# A minibinder against a bacterial DNA methyltransferase

The binder covers a mostly helical surface of a bacterial site-specific, adenine-specific DNA methyltransferase, where hydrophobic side chains lie among charged and polar ones. It is 64 residues long and meets this surface mainly with its second and third helices. All structures and binding effects here are computed, and none has been measured.

Target sequence: MNQHNLSSFIWSVADLLRGDYKQSEYGKVILPFTVLRRLDCVLAPTKEAVLKEKQKREDAGINPEPFLLKKSGLLFYNTSPLDIKKLMGDQDNIAENMFSYIDAFSPAVRDIFECFDFHTQVQRLDKAGLLYLVTEKFANIDLHPEFVSTGVA

Starting binder: SKEELIKEIEDMIEEYPEDNASVVIQVLKDLVKETDNEEILKAIREVLEKIAKKLRRRRRRRAR

Folding the sequences together gives this model.
């Protein structure tokens, strides 16, 4: 599927939020979810290798974090076994699992997610009964990066 | 203005090319190009200022 109309997708997400968010607040959801989905897509090729490296170092009693950047080949990593599509498999625990996924990013990325106040928005969406629906929208869109600037190249 | 915002984003990317925040900043640039929604553009500008502040603090801590 050729995904080239992010604008139409953004409007479809806004429609879900209309009853619970003001128009001035749509960015509070759309921005961090778009970022999260892009990072999720970028992580996918090396995720298994990163998880194996983490386990290897932990089994040896060593802090794995210095090795995970090298294994990801990126400026960041995520140590959760989850990804956005796997969140869809456990609807009852989606908020808890989303927090676990977000918190598993390397520290510098976690700091950037604080700029979005994303934990608060996840809680708000969950209370409104919207978290699964919004997450599903982003899980089903292909946000392949036109460019991956990670410092590897 | 949308063009002004894109220029600001491009300047940030050029200033911090090796920071892991560049991936996030690139996503925000793509959003600016894809939407004319003024509330989304405003939200992007606000979050970019927060990111810029964090990047300036990181640069100061790394300077030796």
């Amino acid at each position: 599927m050729n995904q080239h109309n992010l604008s139409s997708f953004i409007w479809s997400v806004a429609d879900l939020l209309r009853g619970d968010y003001k128009q001035s607040e749509y960015g509070k959801v759309i921005l961090p979810f778009t970022v999260l989905r892009r990072l999720d897509c970028v992580l996918a090729p090396t995720k298994e290798a990163v998880l194996k490296e983490k386990q290897k170092r932990e089994d040896a009693g060593i802090n794995p974090e210095p090795f995970l950047l090298k294994k990801s080949g990126l400026l960041f990593y995520n140590t959760s076994p989850l990804d956005i599509k796997k969140l869809m498999g456990d609807q009852d625990n989606i908020a808890e699992n989303m927090f676990s996924y977000i918190d598993a990013f390397s520290p510098a990325v976690r700091d950037i997610f604080e700029c979005f106040d994303f934990h608060t928005q996840v809680q708000r969406l969950d209370k409104a009964g919207l978290l699964y629906l919004v997450t599903e929208k982003f899980a089903n869109i292909d946000l392949h990066p036109e460019f991956v600037s990670t410092g590897v190249a | 203005s949308k063009e002004e915002l894109i220029k600001e984003i491009e300047d940030m990317i050029e200033e911090y090319p090796e920071d892991n925040a560049s991936v996030v900043i690139q996503v925000l640039k793509d959003l600016v190009k894809e939407t004319d929604n003024e509330e989304i553009l405003k939200a992007i500008r606000e979050v970019l200022e927060k990111i810029a502040k964090k990047l300036r603090r990181r640069r100061r801590r790394r300077a030796r």

Each variant is compared with the parent sequence, the leading design at that point. Swaps always refer to binder positions.

## The faces of helices 2 and 3

What does I51E, in helix 3, do?

Result: Predicted affinity falls. I51 lies against target I112 and C115. Glutamate still touches I112, but loses C115 and brings a negative charge close to target D111. Repulsion and poorer hydrophobic packing are likely causes.

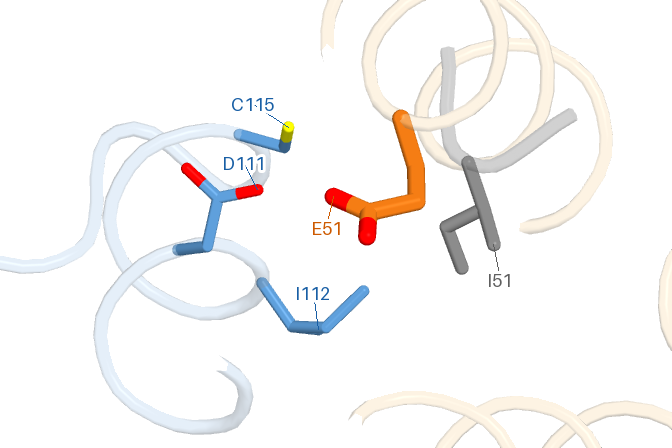
I51E beside target D111, I112 and C115, with the old side chain in gray, the new one in orange and target residues in blue. Here and below, any dashes link polar atoms that lie close in one sampled model; a bond that most other predictions lack is treated as absent in the text.

How does A21R/I44P, with a swap in each helix, fare?

Result: The calculation strongly disfavors it. Arginine keeps alanine's contact with target I112, reaches A108 and forms a salt bridge with D111. Proline touches target L31, as isoleucine does. Proline's tendency to disrupt helices may outweigh the new bridge, but neither swap is tested alone.

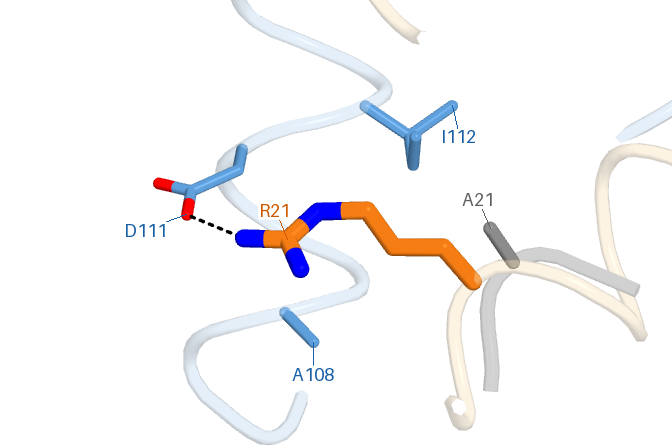
A21R with target A108, D111 and I112.

What follows from K54R, in helix 3?

Result: Predicted affinity is about the same. Both side chains form a salt bridge with target E114 and touch C115, while arginine replaces packing against D111 with a hydrogen bond to its backbone. Either long, positive residue appears to serve, and the parent sequence keeps lysine.

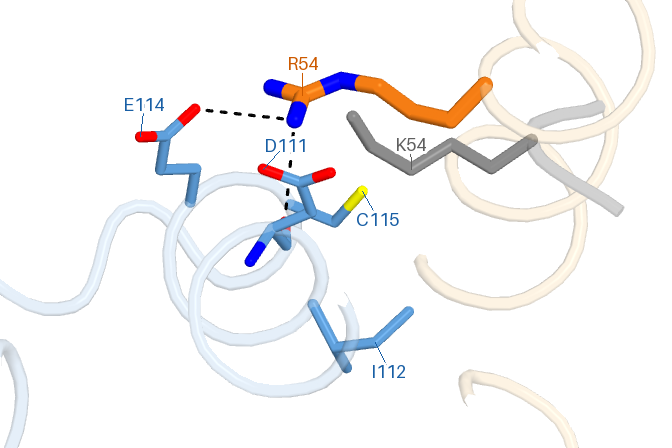
K54R with target D111, I112, E114 and C115.

What happens with I44T, in the same helix?

Result: Predicted affinity rises, and the variant becomes the parent sequence. Isoleucine rests against target L31, which the smaller threonine only grazes. Binder L28 now reaches that leucine, and binder V24 shifts from target V35 to V109. Less bulk may let the helices settle differently, though the contacts give no clear explanation.

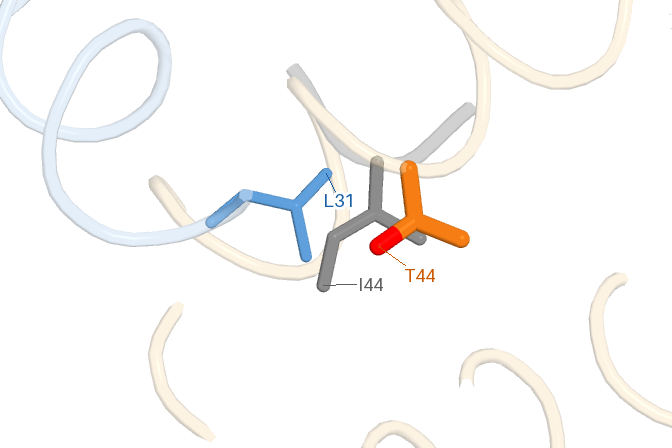
I44T beside target L31.

How does V24T/V27I, in helix 2, compare?

Result: It is expected to be a weaker binder. Position 24 keeps target I112 but trades V109 for V35, while position 27 adds L39 to its contacts with V35 and R38. A hydroxyl in hydrophobic surroundings could be costly, as could the extra bulk at 27.

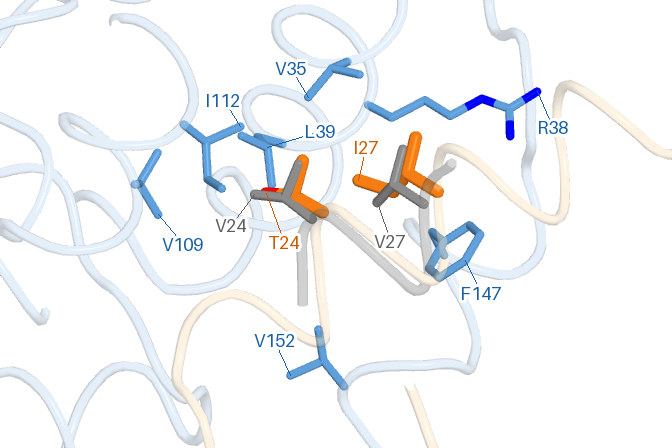
V24T/V27I with target residues including V35, R38, L39, V109 and I112.

## The two ends of the helical pair

What is the effect of E39D, early in helix 3?

Result: Predicted affinity decreases. Aspartate retains glutamate's contact with target Q23 and adds a hydrogen bond to it. Elsewhere, binder V24 loses target V109 and binder L28 loses target L31. The new bond evidently does not guarantee a better overall fit.

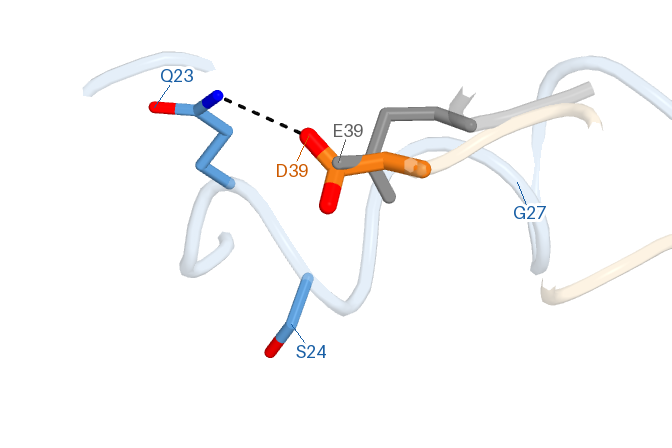
E39D with target Q23, S24 and G27.

How does V23L, early in helix 2, perform?

Result: The calculation disfavors it. Valine sits against target L75 and F76. Leucine keeps F76 but leaves L75 for L39 and V42, and binder V24 and L28 again lose their respective contacts with target V109 and L31. The longer side chain may nudge the helix out of place.

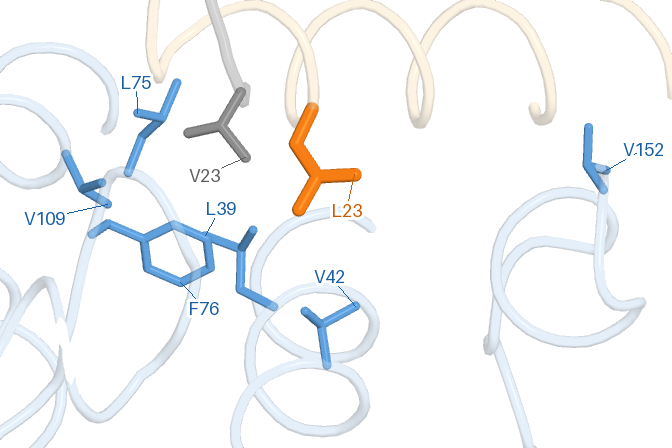
V23L with target residues including L39, V42, L75 and F76.

What does N20S, a turn earlier, do?

Result: Predicted affinity hardly changes, so asparagine stays. Both residues touch target L75, suggesting that either small polar side chain suits this spot.

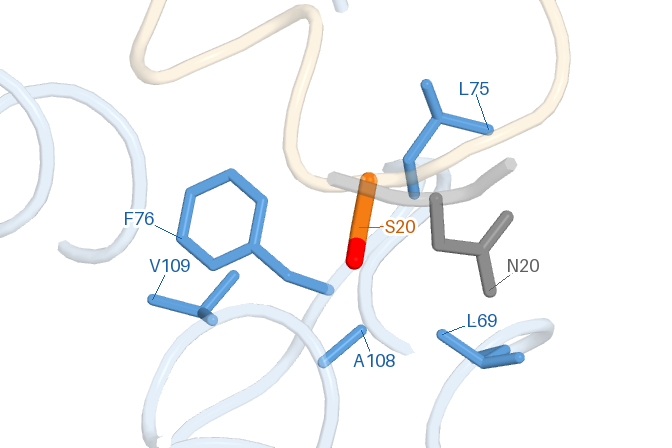
N20S with target L75 and nearby residues including F76 and A108.

## The middle of the interface and its rim

How does L28F/E39K, spanning both helices, fare?

Result: Predicted affinity falls sharply. Phenylalanine extends from target L31 to V35 and F116, and lysine adds S24 to the contact with Q23. However, binder A21, V24 and L31 lose target I112, V109 and T34, respectively. The ring may wedge the surfaces apart, though the charge reversal could also contribute.

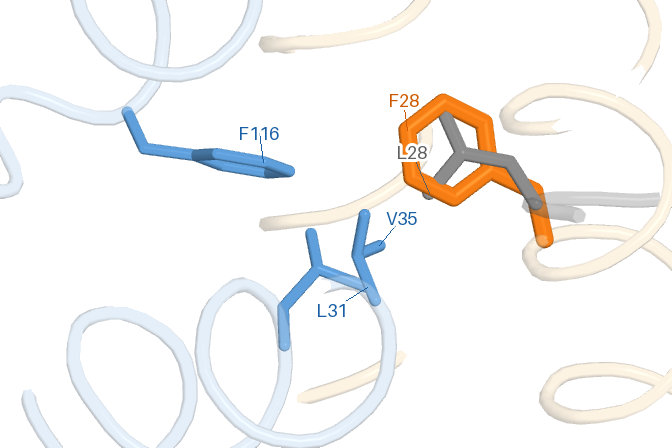
L28F with target L31, V35 and F116.

What comes of K33E, late in helix 2?

Result: Predicted affinity is lower. Lysine only brushes target Q3, and glutamate has no lasting contact with the target. Such marginal contacts do not explain the decline.

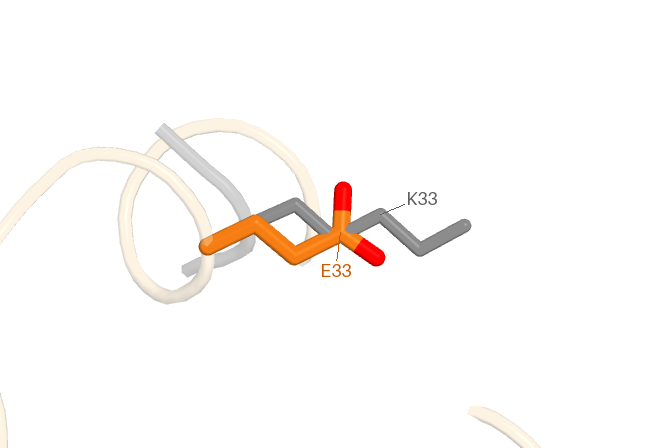
K33E, with no target residue near enough to be drawn.

What does L31I/V47Y, with a swap in each helix, do?

Result: This variant is expected to be a stronger binder, and it becomes the parent sequence. Binder position 31, previously against target T34, now also meets target L31, V35 and R38. At 47, valine touches target C115 and F116. Tyrosine gives up C115, lies against K28, L31, P32 and F116, and hydrogen-bonds to the backbones of K28 and F116. Binder T35 also gains a hydrogen bond to target S7.

The ring seems to fill a hydrophobic recess while its hydroxyl finds polar partners, but the credit belongs to the two swaps together.

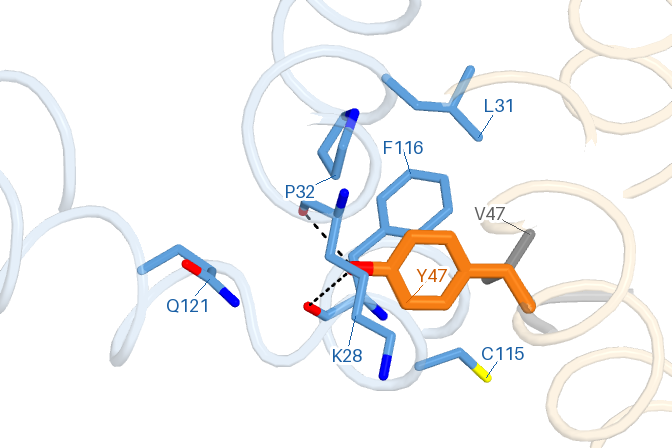
V47Y with target residues including K28, L31, P32, C115 and F116.

## Along helix 2

What happens with L28A/D30S?

Result: Predicted affinity is much lower. Alanine loses leucine's contact with target L31. Serine hydrogen-bonds to target R38, whereas the parent's aspartate has no persistent partner. Lost hydrophobic packing is a plausible cause, though removing a negative charge near R38 may matter too.

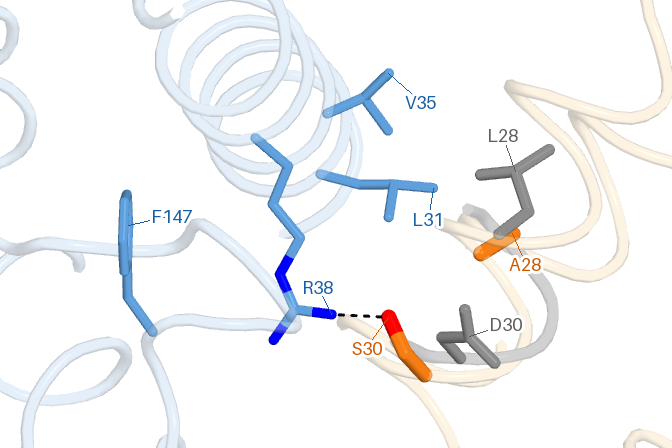
L28A/D30S with target L31, V35, R38 and F147.

How does V23I compare?

Result: It is strongly disfavored by the calculation. Isoleucine keeps target F76 but loses L75, and across the interface binder A43 loses target K28. Leucine also gives up L75, so this site probably has little room beyond valine.

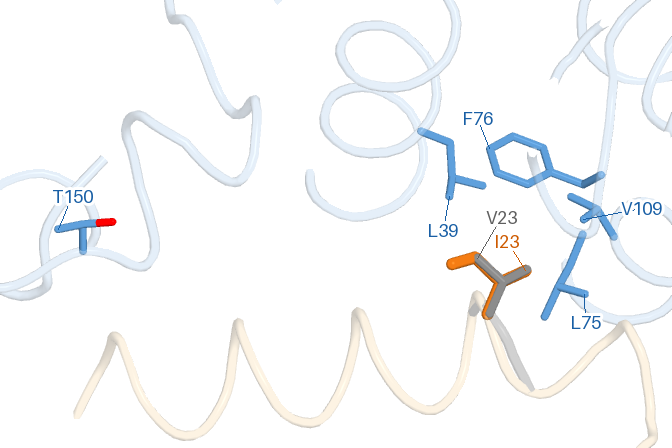
V23I with target residues including L39, L75 and F76.

What is the effect of K33M?

Result: Predicted affinity is essentially unchanged, and lysine is retained. Methionine, like lysine, merely skims target Q3. A positive charge thus seems unnecessary here, and the K33E penalty may come from adding a negative one.

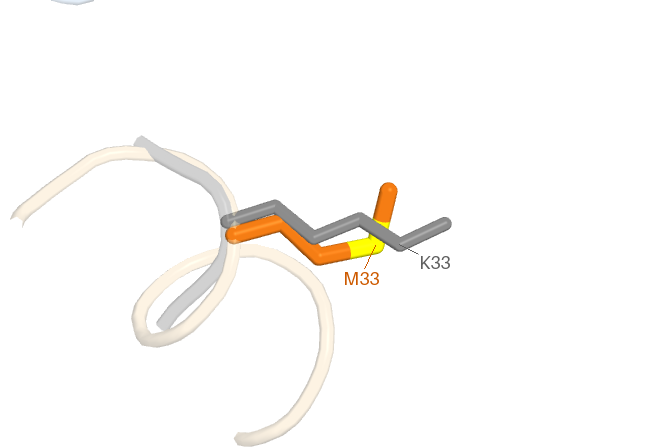
K33M, with no target residue within drawing range.

What follows from Q26E/V27T?

Result: Predicted affinity decreases. Glutamate loses glutamine's contact with target T150, while threonine keeps V35 and R38 and adds T34. The binder shifts on the target, with binder V23, V24 and I31 losing target L75, V109 and V35, respectively.

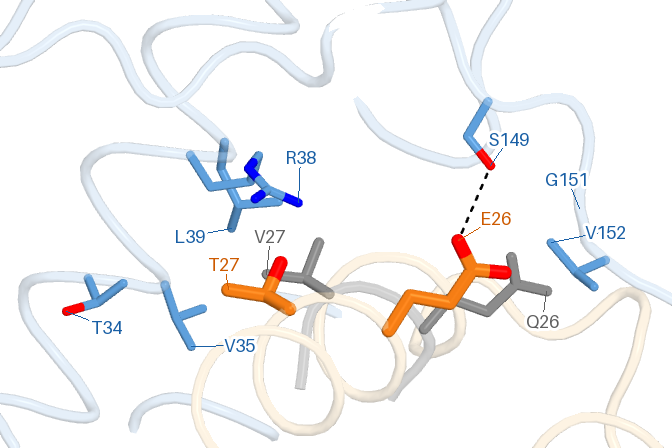
Q26E/V27T with target residues including T34, V35, R38 and L39.

What does Q26E do alone?

Result: Predicted affinity stays about level, so the parent sequence stands. The contact with target T150 again disappears, apparently at little cost. That points to V27T in the preceding decline, perhaps because its hydroxyl is poorly suited to lying against target V35.

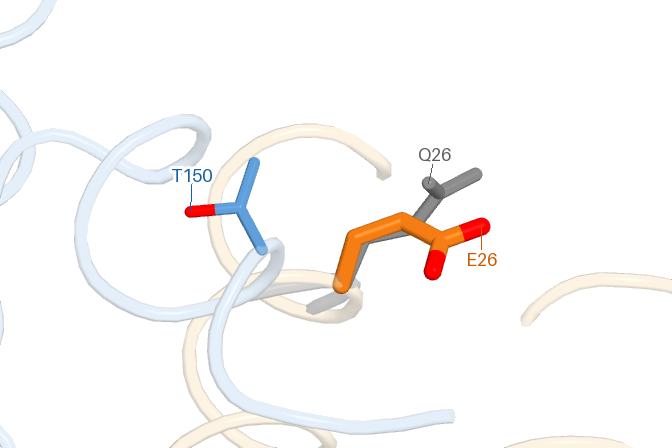
Q26E beside target T150.

## What this target wants

The best design carries L31I/I44T/V47Y. Its predicted affinity is far higher than that of the starting binder, and its interface is modelled with confidence.

Final binder: SKEELIKEIEDMIEEYPEDNASVVIQVLKDIVKETDNEEILKATREYLEKIAKKLRRRRRRRAR

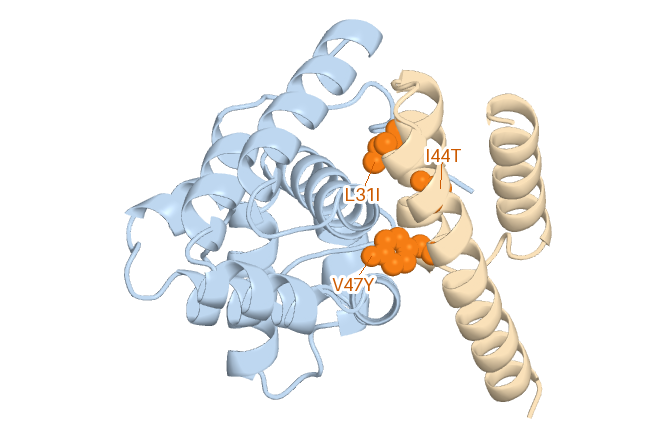
The final complex, with the target in pale blue, the binder in pale orange and side chains that differ from the start as orange spheres.

The predictions favor closely fitted hydrophobic residues along binder helix 2: V23 against target L75 and F76, V24 against V109 and I112, V27 against V35, and L28 against L31. Among these, only position 23 is tested by single swaps, and it prefers valine to larger side chains.

Binder I31 and Y47 are favored as a pair, flanking target L31, with the tyrosine also bonding to the target backbone. Threonine is preferred to isoleucine at binder position 44. Further along helix 3, the calculation favors hydrophobic I51 against target I112 and C115, and lysine or arginine at 54 facing target E114. Binder positions 20, 26 and 33 allow some variation.

On these predictions, avoid glutamate at binder positions 33 and 51, aspartate at 39, and extra bulk at 23. Variants with threonine at 24 or 27, a resized side chain at 28, or proline at 44 are also disfavored, although each includes a second swap.